# Substitutions in an antibody Fv against a phage ABA sandwich domain

The target is a phage ABA sandwich domain-containing protein from Pseudomonadota.

Target sequence: MDDRELLELAAKAAGIVVQWKEDGRSFQVVRGLPFTWNPLTDDGDALRLAAGLCLNVLSSEACVVVEDEKGVECIEYFYGPEDYTSGWRRAIVRAAAAIGRAM

Starting Fv, with heavy (HC) and light (LC) chains each numbered sequentially: VH: QVQLQQSGPRLVRPSQTLSLTCAISGDSSRVKINVWSWIRQSPSRGLEWLGRTFSDSSIPNKYAVSVESRITVNPDTSRNQFTLQLNSVTPEDTALYYCARRNPEYSYGNVLAYWGQGTLVTVSS VL: QSALTQPASVSGSPGQSITISCTGTSSDVGAYDYVHWYQQHPDKAPKVLLYEVDKRPSGVSSRFSGSKSGNTASLTISGLQAEDQADYHCQSSARGGRSVFGGGTKLTVL

Predicted complex (target, then binder):
């Protein structure tokens, strides 16, 4: 599944309307105005996505696990500390996308 | 090639503890932590997922509701192995027991990609 | 424990297509796309056939395909061959980070 499909499904789960530019940038429309939105690359967008969906994040030195109350469980592995935040964002987005796919 | 080798007794008396060990070798995975699982198979119930552990115990174990009061799974990361203990067994626990490991390249869920050879455990009085 | 419901047996002739169903609840099969299929030949451990409804591991024939609608997942085998004669199991994520299996389906190739 490519990143665009992940983001569309994650937005669906969160009730977000997503618009796309030709260069692949993604935007949330709020009150008719576009705002940059990409929880794969933006820590704040990822945190708000996880909080809005009530996701649980369990982390260790080697992986992060993101789960919901219904049995979604997404795991991202680390090779070192430089992967922590990108791994967290990807696990959160994958969990949200799994929820959106089921909708 | 990842190999899962099971060991343990094949006959257990009712009310005793069933204990099995799974040793993992040949793992060239780029990840340091694996997800290890136990499954059993019987003619009456088919495959039955029993539980899973993270190899370093960093994340709490999950067990099937049907056995969670009687089951313990203990990883031993230093020996790259893990054990199943099932207490207070009855003849209904007679089954072919498998250990299994997740493939980290399947980025979703706990897909059981690598399986042990199976150990037929009979619970008989 | 509620197992996922699969037909006990299915049969087909070489070259035909057959479909095996796996029915659960809104708390497992219906909740998310964490449904997997395993093929098991006699006296062997199960082998991953499909994961996440319709994804094939490397080395699995494109004759095997999957789908899901509501609380029911389906495995379809097209161009049935003699070596497809085996047991087929579905697995789903379930509430509380658990997993459940179906009862299994014996496929006979006539």

Every structure and every effect on binding described here is a computational prediction, not a measurement.

## Round 1: LC Tyr32Asp

LC Tyr32, in CDR-L1, hydrogen-bonds to target Asp68 and lies against Val72 and Ala98. In the Tyr32Asp variant, the predicted interaction is strengthened, and this becomes the working design. The aspartate finds no lasting partner, while HC Ile33 gains contact with target Tyr77 and HC Arg102 loses its hydrogen bond to that residue. These shifts do not readily explain the gain.

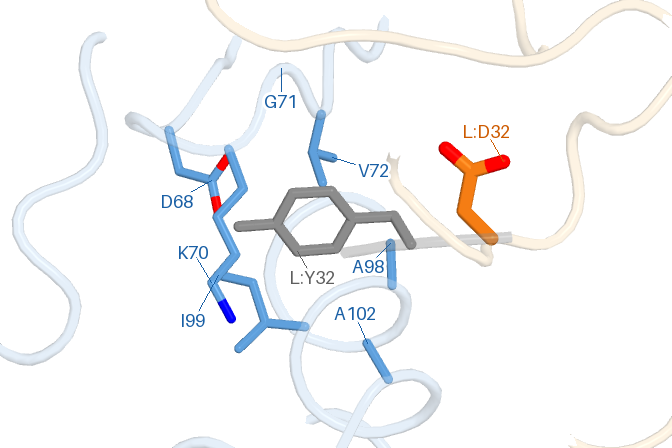
LC Tyr32Asp, with the old side chain gray, the new one orange, and target residues including Asp68, Val72 and Ala98 blue. Each close-up shows one of several predicted models, with close polar atoms joined by dashes; some don't hold up in repeat predictions, and the text doesn't count them.

## Round 2: HC Lys32Tyr and Phe54Tyr

HC Lys32 in CDR-H1 grazes target Ala62, and HC Phe54 in CDR-H2 covers target Cys63, Val65 and Ile75. With tyrosine at both positions, the target is expected to be bound far worse than by the working design. No reliable complex emerges. A hydroxyl may be unwelcome on that nonpolar patch, but either substitution could be responsible.

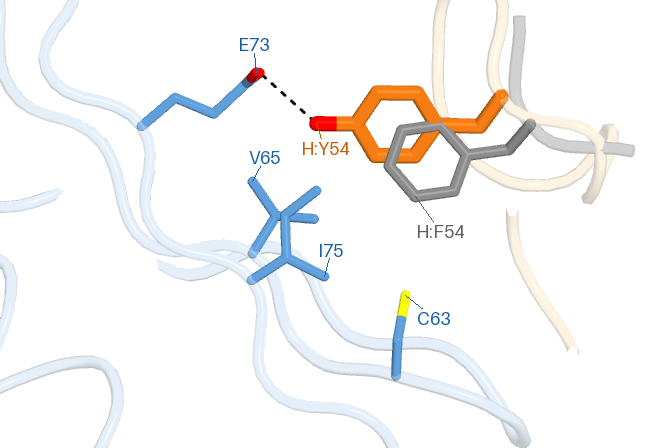
HC Phe54Tyr with target Cys63, Val65, Glu73 and Ile75.

## Round 3: HC Arg52Trp and LC Asp32Val

HC Arg52 in CDR-H2 forms a salt bridge with target Glu73, whereas LC Asp32 has no consistent contact. The double variant shows much poorer predicted binding and is set aside. Its placement on the target is uncertain. Trading a paired charge for a bulky indole is a plausible cause, though the valine may contribute.

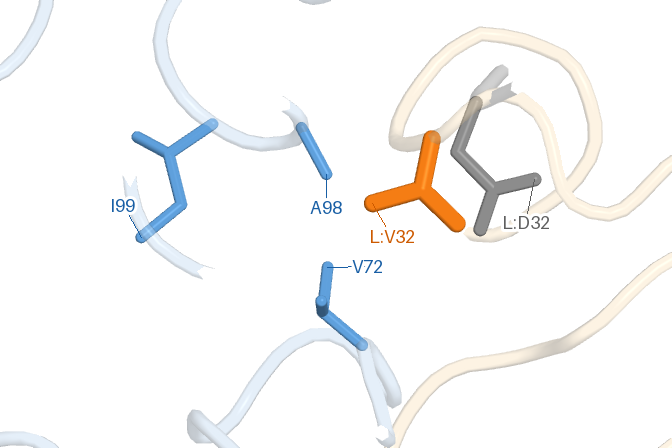
LC Asp32Val, superposed on the earlier pose, with target Val72, Ala98 and Ile99.

## Round 4: HC Pro60Met

HC Pro60 in CDR-H2 just reaches target Leu58. For Pro60Met, the computed verdict is a loss, so proline stays. Despite its length, methionine makes no persistent contact. The proline may matter mainly by restraining the loop's backbone.

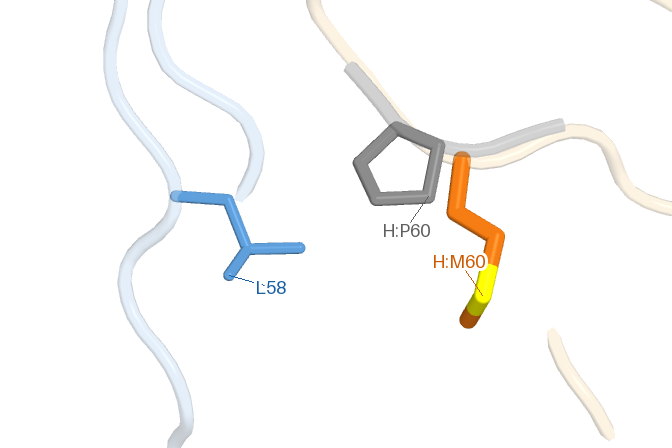
HC Pro60Met with target Leu58.

## Round 5: LC Tyr34Phe

LC Tyr34 in CDR-L1 brushes target Cys74 and Arg94. Modelled binding after Tyr34Phe is on par with that of the working design, which stands. The phenylalanine has no settled contact, and the hydroxyl appears dispensable in this setting.

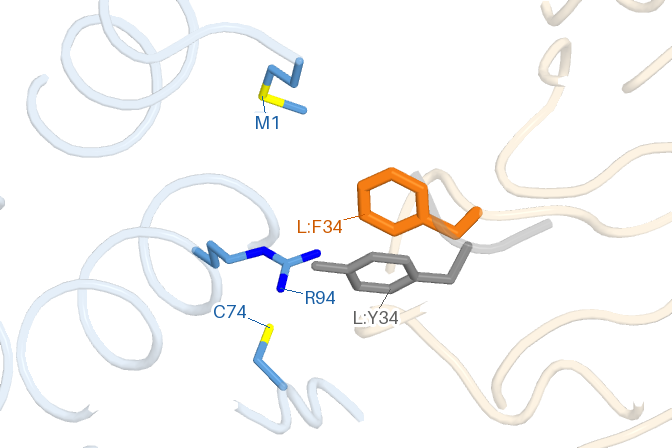
LC Tyr34Phe with target Met1, Cys74 and Arg94.

## Round 6: HC Val35Ala

HC Val35 in CDR-H1 makes only glancing contact with target Ile75 and Tyr77. The model suggests that Val35Ala leaves affinity far lower than before, so valine is retained. The alanine rests against target Tyr77, but the Fv docks differently. Valine's branched side chain may support the loops in their earlier arrangement.

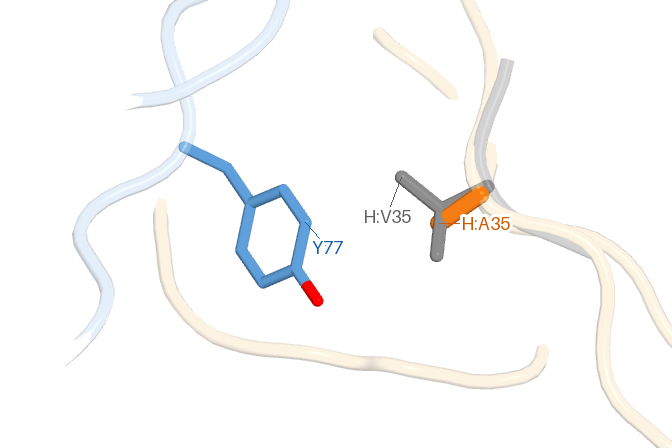
HC Val35Ala with target Tyr77, the old binder superposed on the new pose.

## Round 7: HC Phe54Trp and Pro60Gly

Within CDR-H2, HC Phe54 sits on target Cys63, Val65 and Ile75, and HC Pro60 skims target Leu58. With both replaced, the predicted interaction is greatly weakened, and neither substitution is kept. The Fv cannot be placed with confidence. Tryptophan could overcrowd the patch and glycine could loosen the loop, but their effects cannot be separated here.

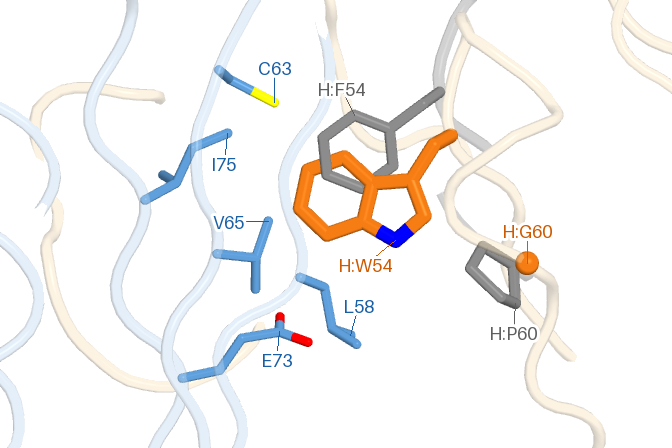
HC Phe54Trp and Pro60Gly with target Leu58, Cys63, Val65 and Ile75.

## Round 8: HC Ile33Tyr and Tyr108Ala

HC Ile33 in CDR-H1 nestles against target Ala62, Cys63 and Tyr77, while HC Tyr108 in CDR-H3 leans on target Arg94. Following these substitutions, the target is predicted to be bound far worse, and the pair is dropped.

The Fv takes a different pose. HC Tyr33 meets target Glu61, Ala62 and Phe78 through Gly80, and HC Ala108 makes a main-chain hydrogen bond with target Tyr77. Added bulk in one loop, lost aromatic surface in the other, or both may displace it.

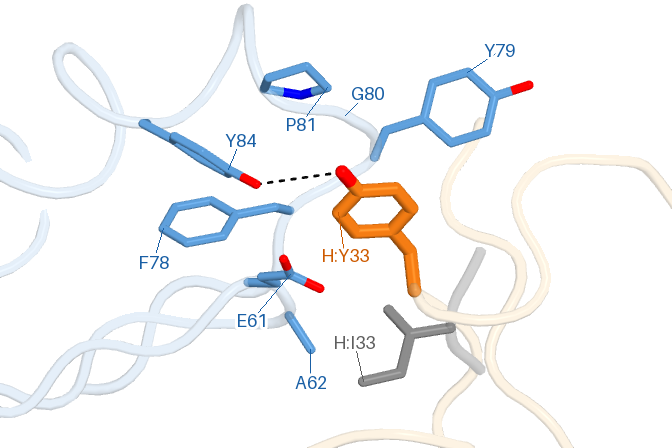
HC Ile33Tyr with target Glu61, Ala62, Phe78 and Tyr79, the old binder superposed on the new pose.

## Round 9: HC Gly109Leu

HC Gly109 in CDR-H3 has no regular partner on the target. The Gly109Leu variant shows essentially unchanged predicted binding and is not adopted.

Leucine contacts target Glu73 and Ile75 and pairs its backbone with that of Glu73. HC Arg102 and Ser107 gain hydrogen bonds, and HC Tyr108 moves from target Arg94 to Val72. However, HC Phe54 loses target Ile75 and HC Ile59 loses target Val65, so losses in CDR-H2 may cancel the gains in CDR-H3.

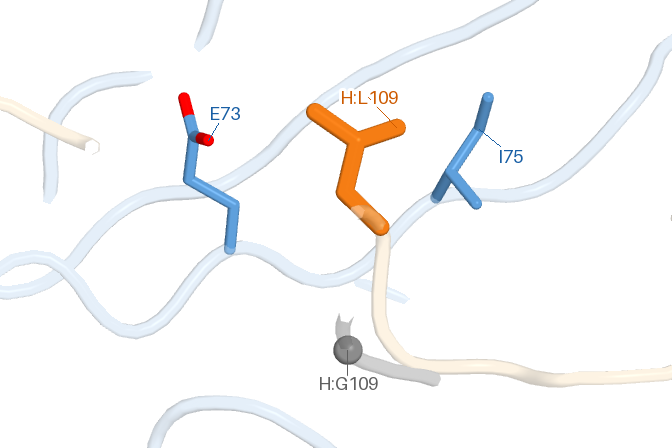
HC Gly109Leu with target Glu73 and Ile75, the old binder superposed on the new pose.

## Round 10: HC Ser107Asp

HC Ser107 in CDR-H3 lightly touches target Ile75 and Arg94. The computed verdict on Ser107Asp is neutral, and serine remains. Aspartate lies against target Arg94 and gains a backbone hydrogen bond to it. No salt bridge appears, which may be why the new charge brings no benefit.

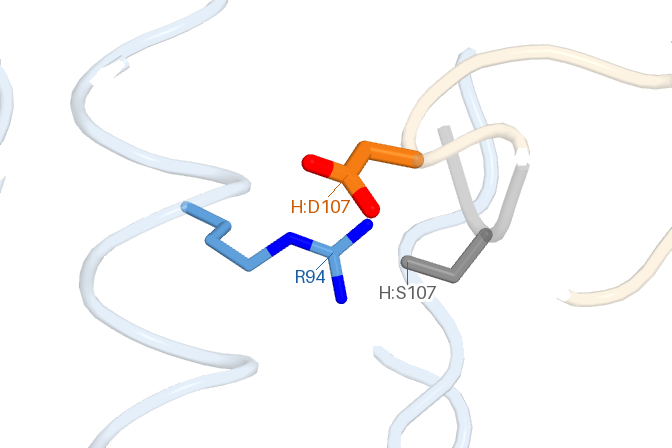
HC Ser107Asp with target Arg94, the old binder superposed on the new pose.

## Round 11: LC Ser93Gly

LC Ser93 in CDR-L3 is marginally in contact with target Gly71. Predicted binding after Ser93Gly is worse than that of the working design, so serine is kept. Glycine gives up even that contact and may also make the loop too flexible.

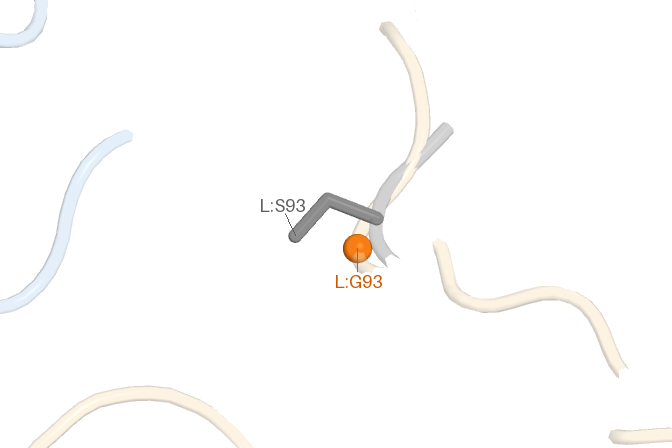
LC Ser93Gly, the old binder superposed on the new pose, with no target residue near enough to draw.

## Round 12: HC Ile33Val and LC Ala94Gly

HC Ile33 contacts target Ala62, Cys63 and Tyr77, and LC Ala94 in CDR-L3 grazes target Lys70 and Gly71. The model suggests that trimming both leaves affinity higher than before, and the pair enters the working design.

Both positions keep their contacts. Elsewhere, the framework residue HC Lys62 gains a salt bridge with target Glu73, and HC Tyr108 reaches target Ala98. Smaller residues may let the Fv seat more closely, although neither can be credited alone.

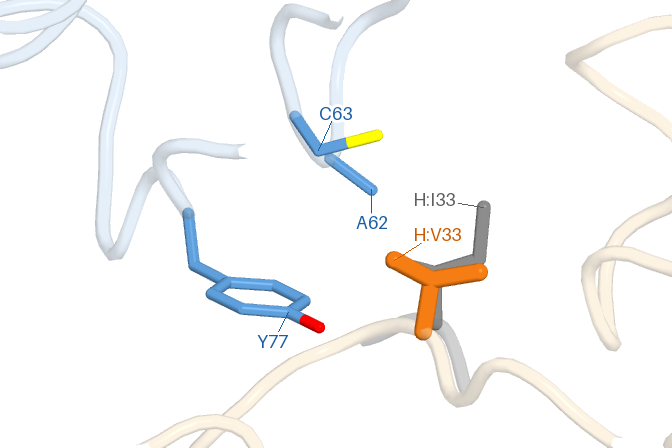
HC Ile33Val with target Ala62, Cys63 and Tyr77.

## Round 13: HC Arg30Lys and Pro104Lys

HC Arg30 in CDR-H1 lies along target Tyr79, and HC Pro104 in CDR-H3 against target Tyr77. In the double lysine variant, the predicted interaction is preserved, and the working design stays as it is. Each lysine keeps its predecessor's tyrosine contact, probably through its aliphatic stem. New hydrogen bonds from HC Lys62, Arg102 and Ser107 bring no net advantage.

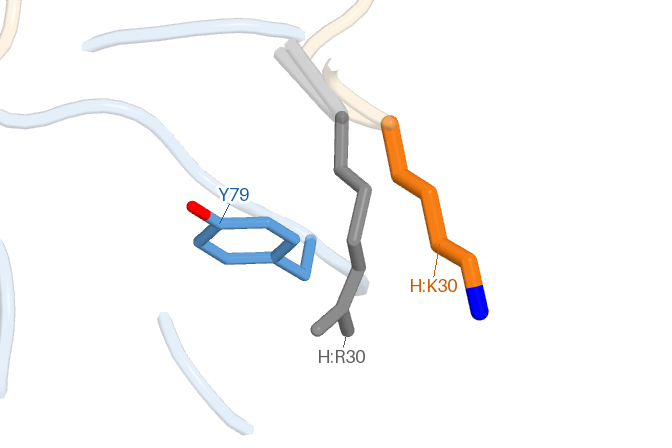
HC Arg30Lys with target Tyr79.

## Round 14: LC Asp32Tyr and Gly97Ala

LC Asp32 now just reaches target Ala102, and LC Gly97 in CDR-L3 brushes target Gly71. Following both substitutions, the target is expected to be bound better than by the working design, and they are carried forward.

The tyrosine again hydrogen-bonds to target Asp68 and spreads across Lys70, Gly71, Val72 and the helical Ala98, Ile99 and Ala102. The alanine's methyl meets target Gly71 and Glu73. HC Ser107 gains a backbone hydrogen bond to target Arg94, while HC Lys62 loses its bridge to target Glu73. Added packing plausibly helps, but aspartate was preferred in round 1, so the gain may depend on the alanine or the intervening substitutions.

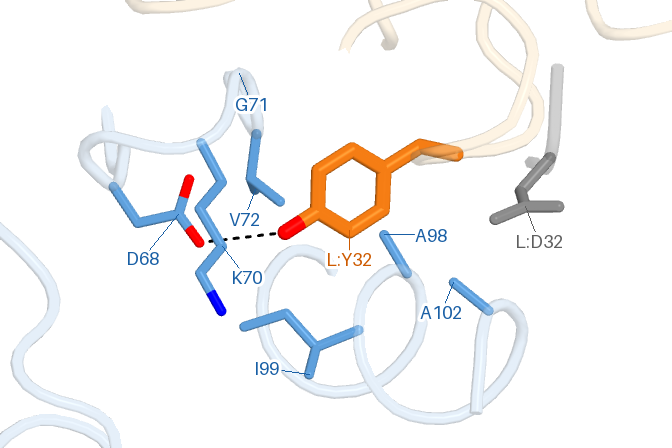
LC Asp32Tyr with target Asp68, Val72, Ala98, Ile99 and Ala102.

## Round 15: HC Val31Trp

HC Val31 in CDR-H1 touches both Tyr77 and Tyr79 of the target. The Val31Trp variant shows much poorer modelled binding and is discarded. Tryptophan only skims target Tyr79, and HC Lys32 loses its packing there, although HC Asp56 gains a hydrogen bond to target Ser60. The indole is probably too large to sit where valine does.

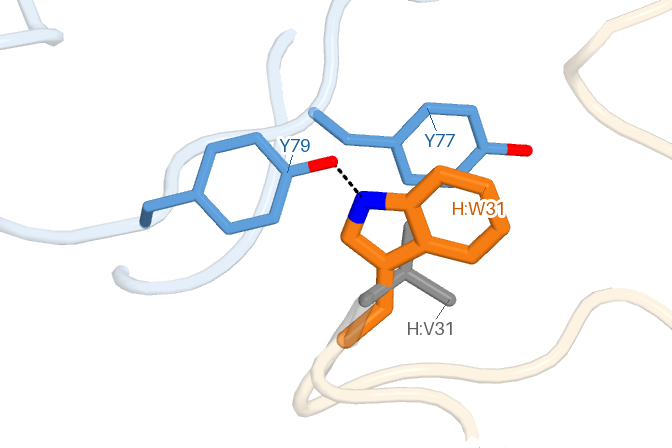
HC Val31Trp with target Tyr77 and Tyr79.

## Round 16: LC Tyr34Phe

In the present working design, LC Tyr34 rests on target Gly71 and Val72. The computed verdict on Tyr34Phe is a gain, and it is adopted.

Phenylalanine keeps those contacts and adds target Ala98. HC Ser58 hydrogen-bonds to target Ser60, HC Pro60 settles on target Leu58, and HC Lys62 regains target Glu73, while HC Ser107 loses its bond to target Arg94. The same substitution was neutral in round 5, when the ring was scarcely engaged. Against a nonpolar surface, shedding the hydroxyl may make it cheaper to bury.

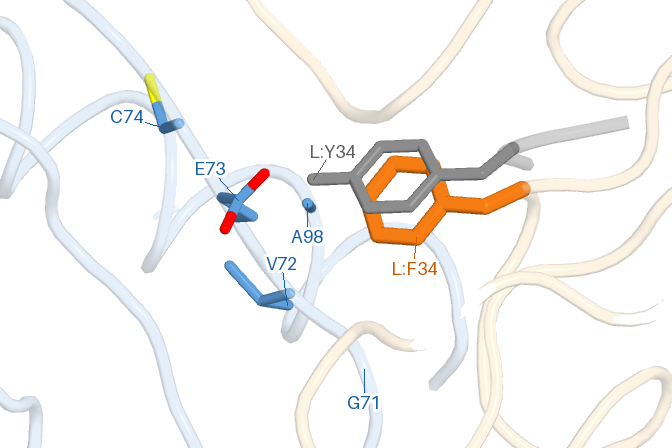
LC Tyr34Phe with target Gly71, Val72 and Ala98.

## Round 17: LC Ser27Gln

LC Ser27 in CDR-L1 makes slight contact with target Lys70. Predicted binding after Ser27Gln is level with that of the working design, which is retained. Glutamine engages the lysine no more closely, as might be expected at the rim of an interface.

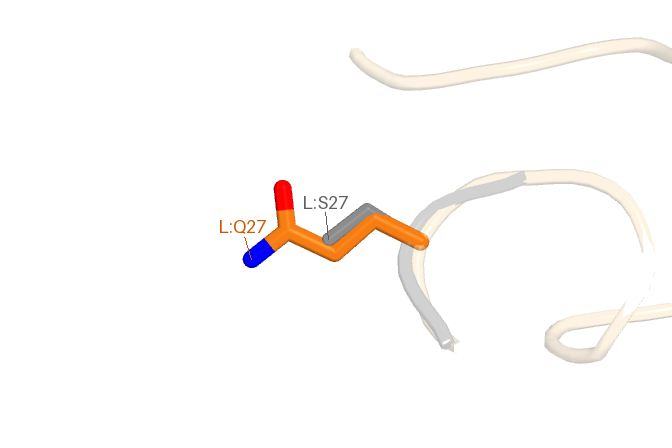
LC Ser27Gln, with no target residue near enough to draw.

## Round 18: HC Arg102Asp and Pro104Leu

In CDR-H3, HC Arg102 lies on target Ile75 and hydrogen-bonds to target Tyr77, which HC Pro104 also touches. The model suggests that this pair leaves affinity lower than before, and it is not kept.

Leucine maintains the tyrosine contact, but aspartate disengages. HC Lys32 also loses target Ala62 and Tyr79, and HC Tyr108 loses target Ala98. The aspartate is the likelier cause, being short and negative beside an acidic strand, but it is not tested alone.

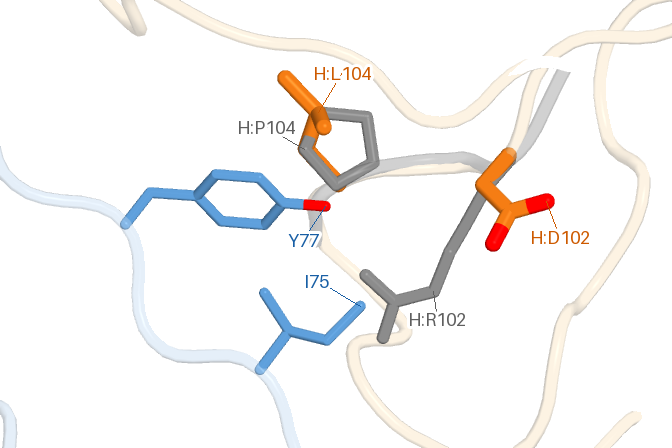
HC Arg102Asp and Pro104Leu with target Ile75 and Tyr77.

## The resulting design and what the target asks of it

The best design is that of round 16, predicted to bind far better than the start and modelled with a confident interface. It carries HC Ile33Val and LC Tyr34Phe, Ala94Gly and Gly97Ala, with LC position 32 back at tyrosine.

Final sequence: VH: QVQLQQSGPRLVRPSQTLSLTCAISGDSSRVKVNVWSWIRQSPSRGLEWLGRTFSDSSIPNKYAVSVESRITVNPDTSRNQFTLQLNSVTPEDTALYYCARRNPEYSYGNVLAYWGQGTLVTVSS VL: QSALTQPASVSGSPGQSITISCTGTSSDVGAYDFVHWYQQHPDKAPKVLLYEVDKRPSGVSSRFSGSKSGNTASLTISGLQAEDQADYHCQSSGRGARSVFGGGTKLTVL

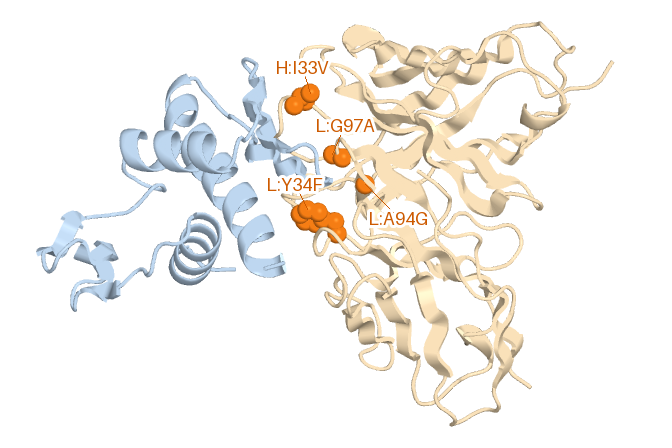
The final complex, with the target pale blue, the binder pale orange and side chains that differ from the start as orange spheres.

The predictions favor closely fitted nonpolar side chains over the target's strands: phenylalanine at HC 54 on target Cys63, Val65 and Ile75, and valines at HC 31, 33 and 35 around target Tyr77. They also favor keeping positive charges, with HC Arg52 and Lys62 facing target Glu73, HC Lys62 also reaching target Glu67, and HC Arg102 bonding to target Tyr77. The backbone of HC Ser107 and Gly109 pairs with that of target Ile75 and Glu73.

Where the target's strand meets its helix, the preferred design presents aromatic rings from HC Tyr108, LC Tyr32 and LC Phe34, though both LC preferences depend on context. Small CDR-L3 residues, including LC Ser93 and Ala97, sit against target Gly71.

The predictions disfavor larger aromatics in CDR-H1 or at HC 52 and 54, removal of the arginines at HC 52 and 102, and loss of HC Tyr108, although most of that evidence comes from paired substitutions. The clearest things to avoid, each tested alone, are tryptophan at HC 31, alanine at HC 35, methionine at HC 60 and glycine at LC 93.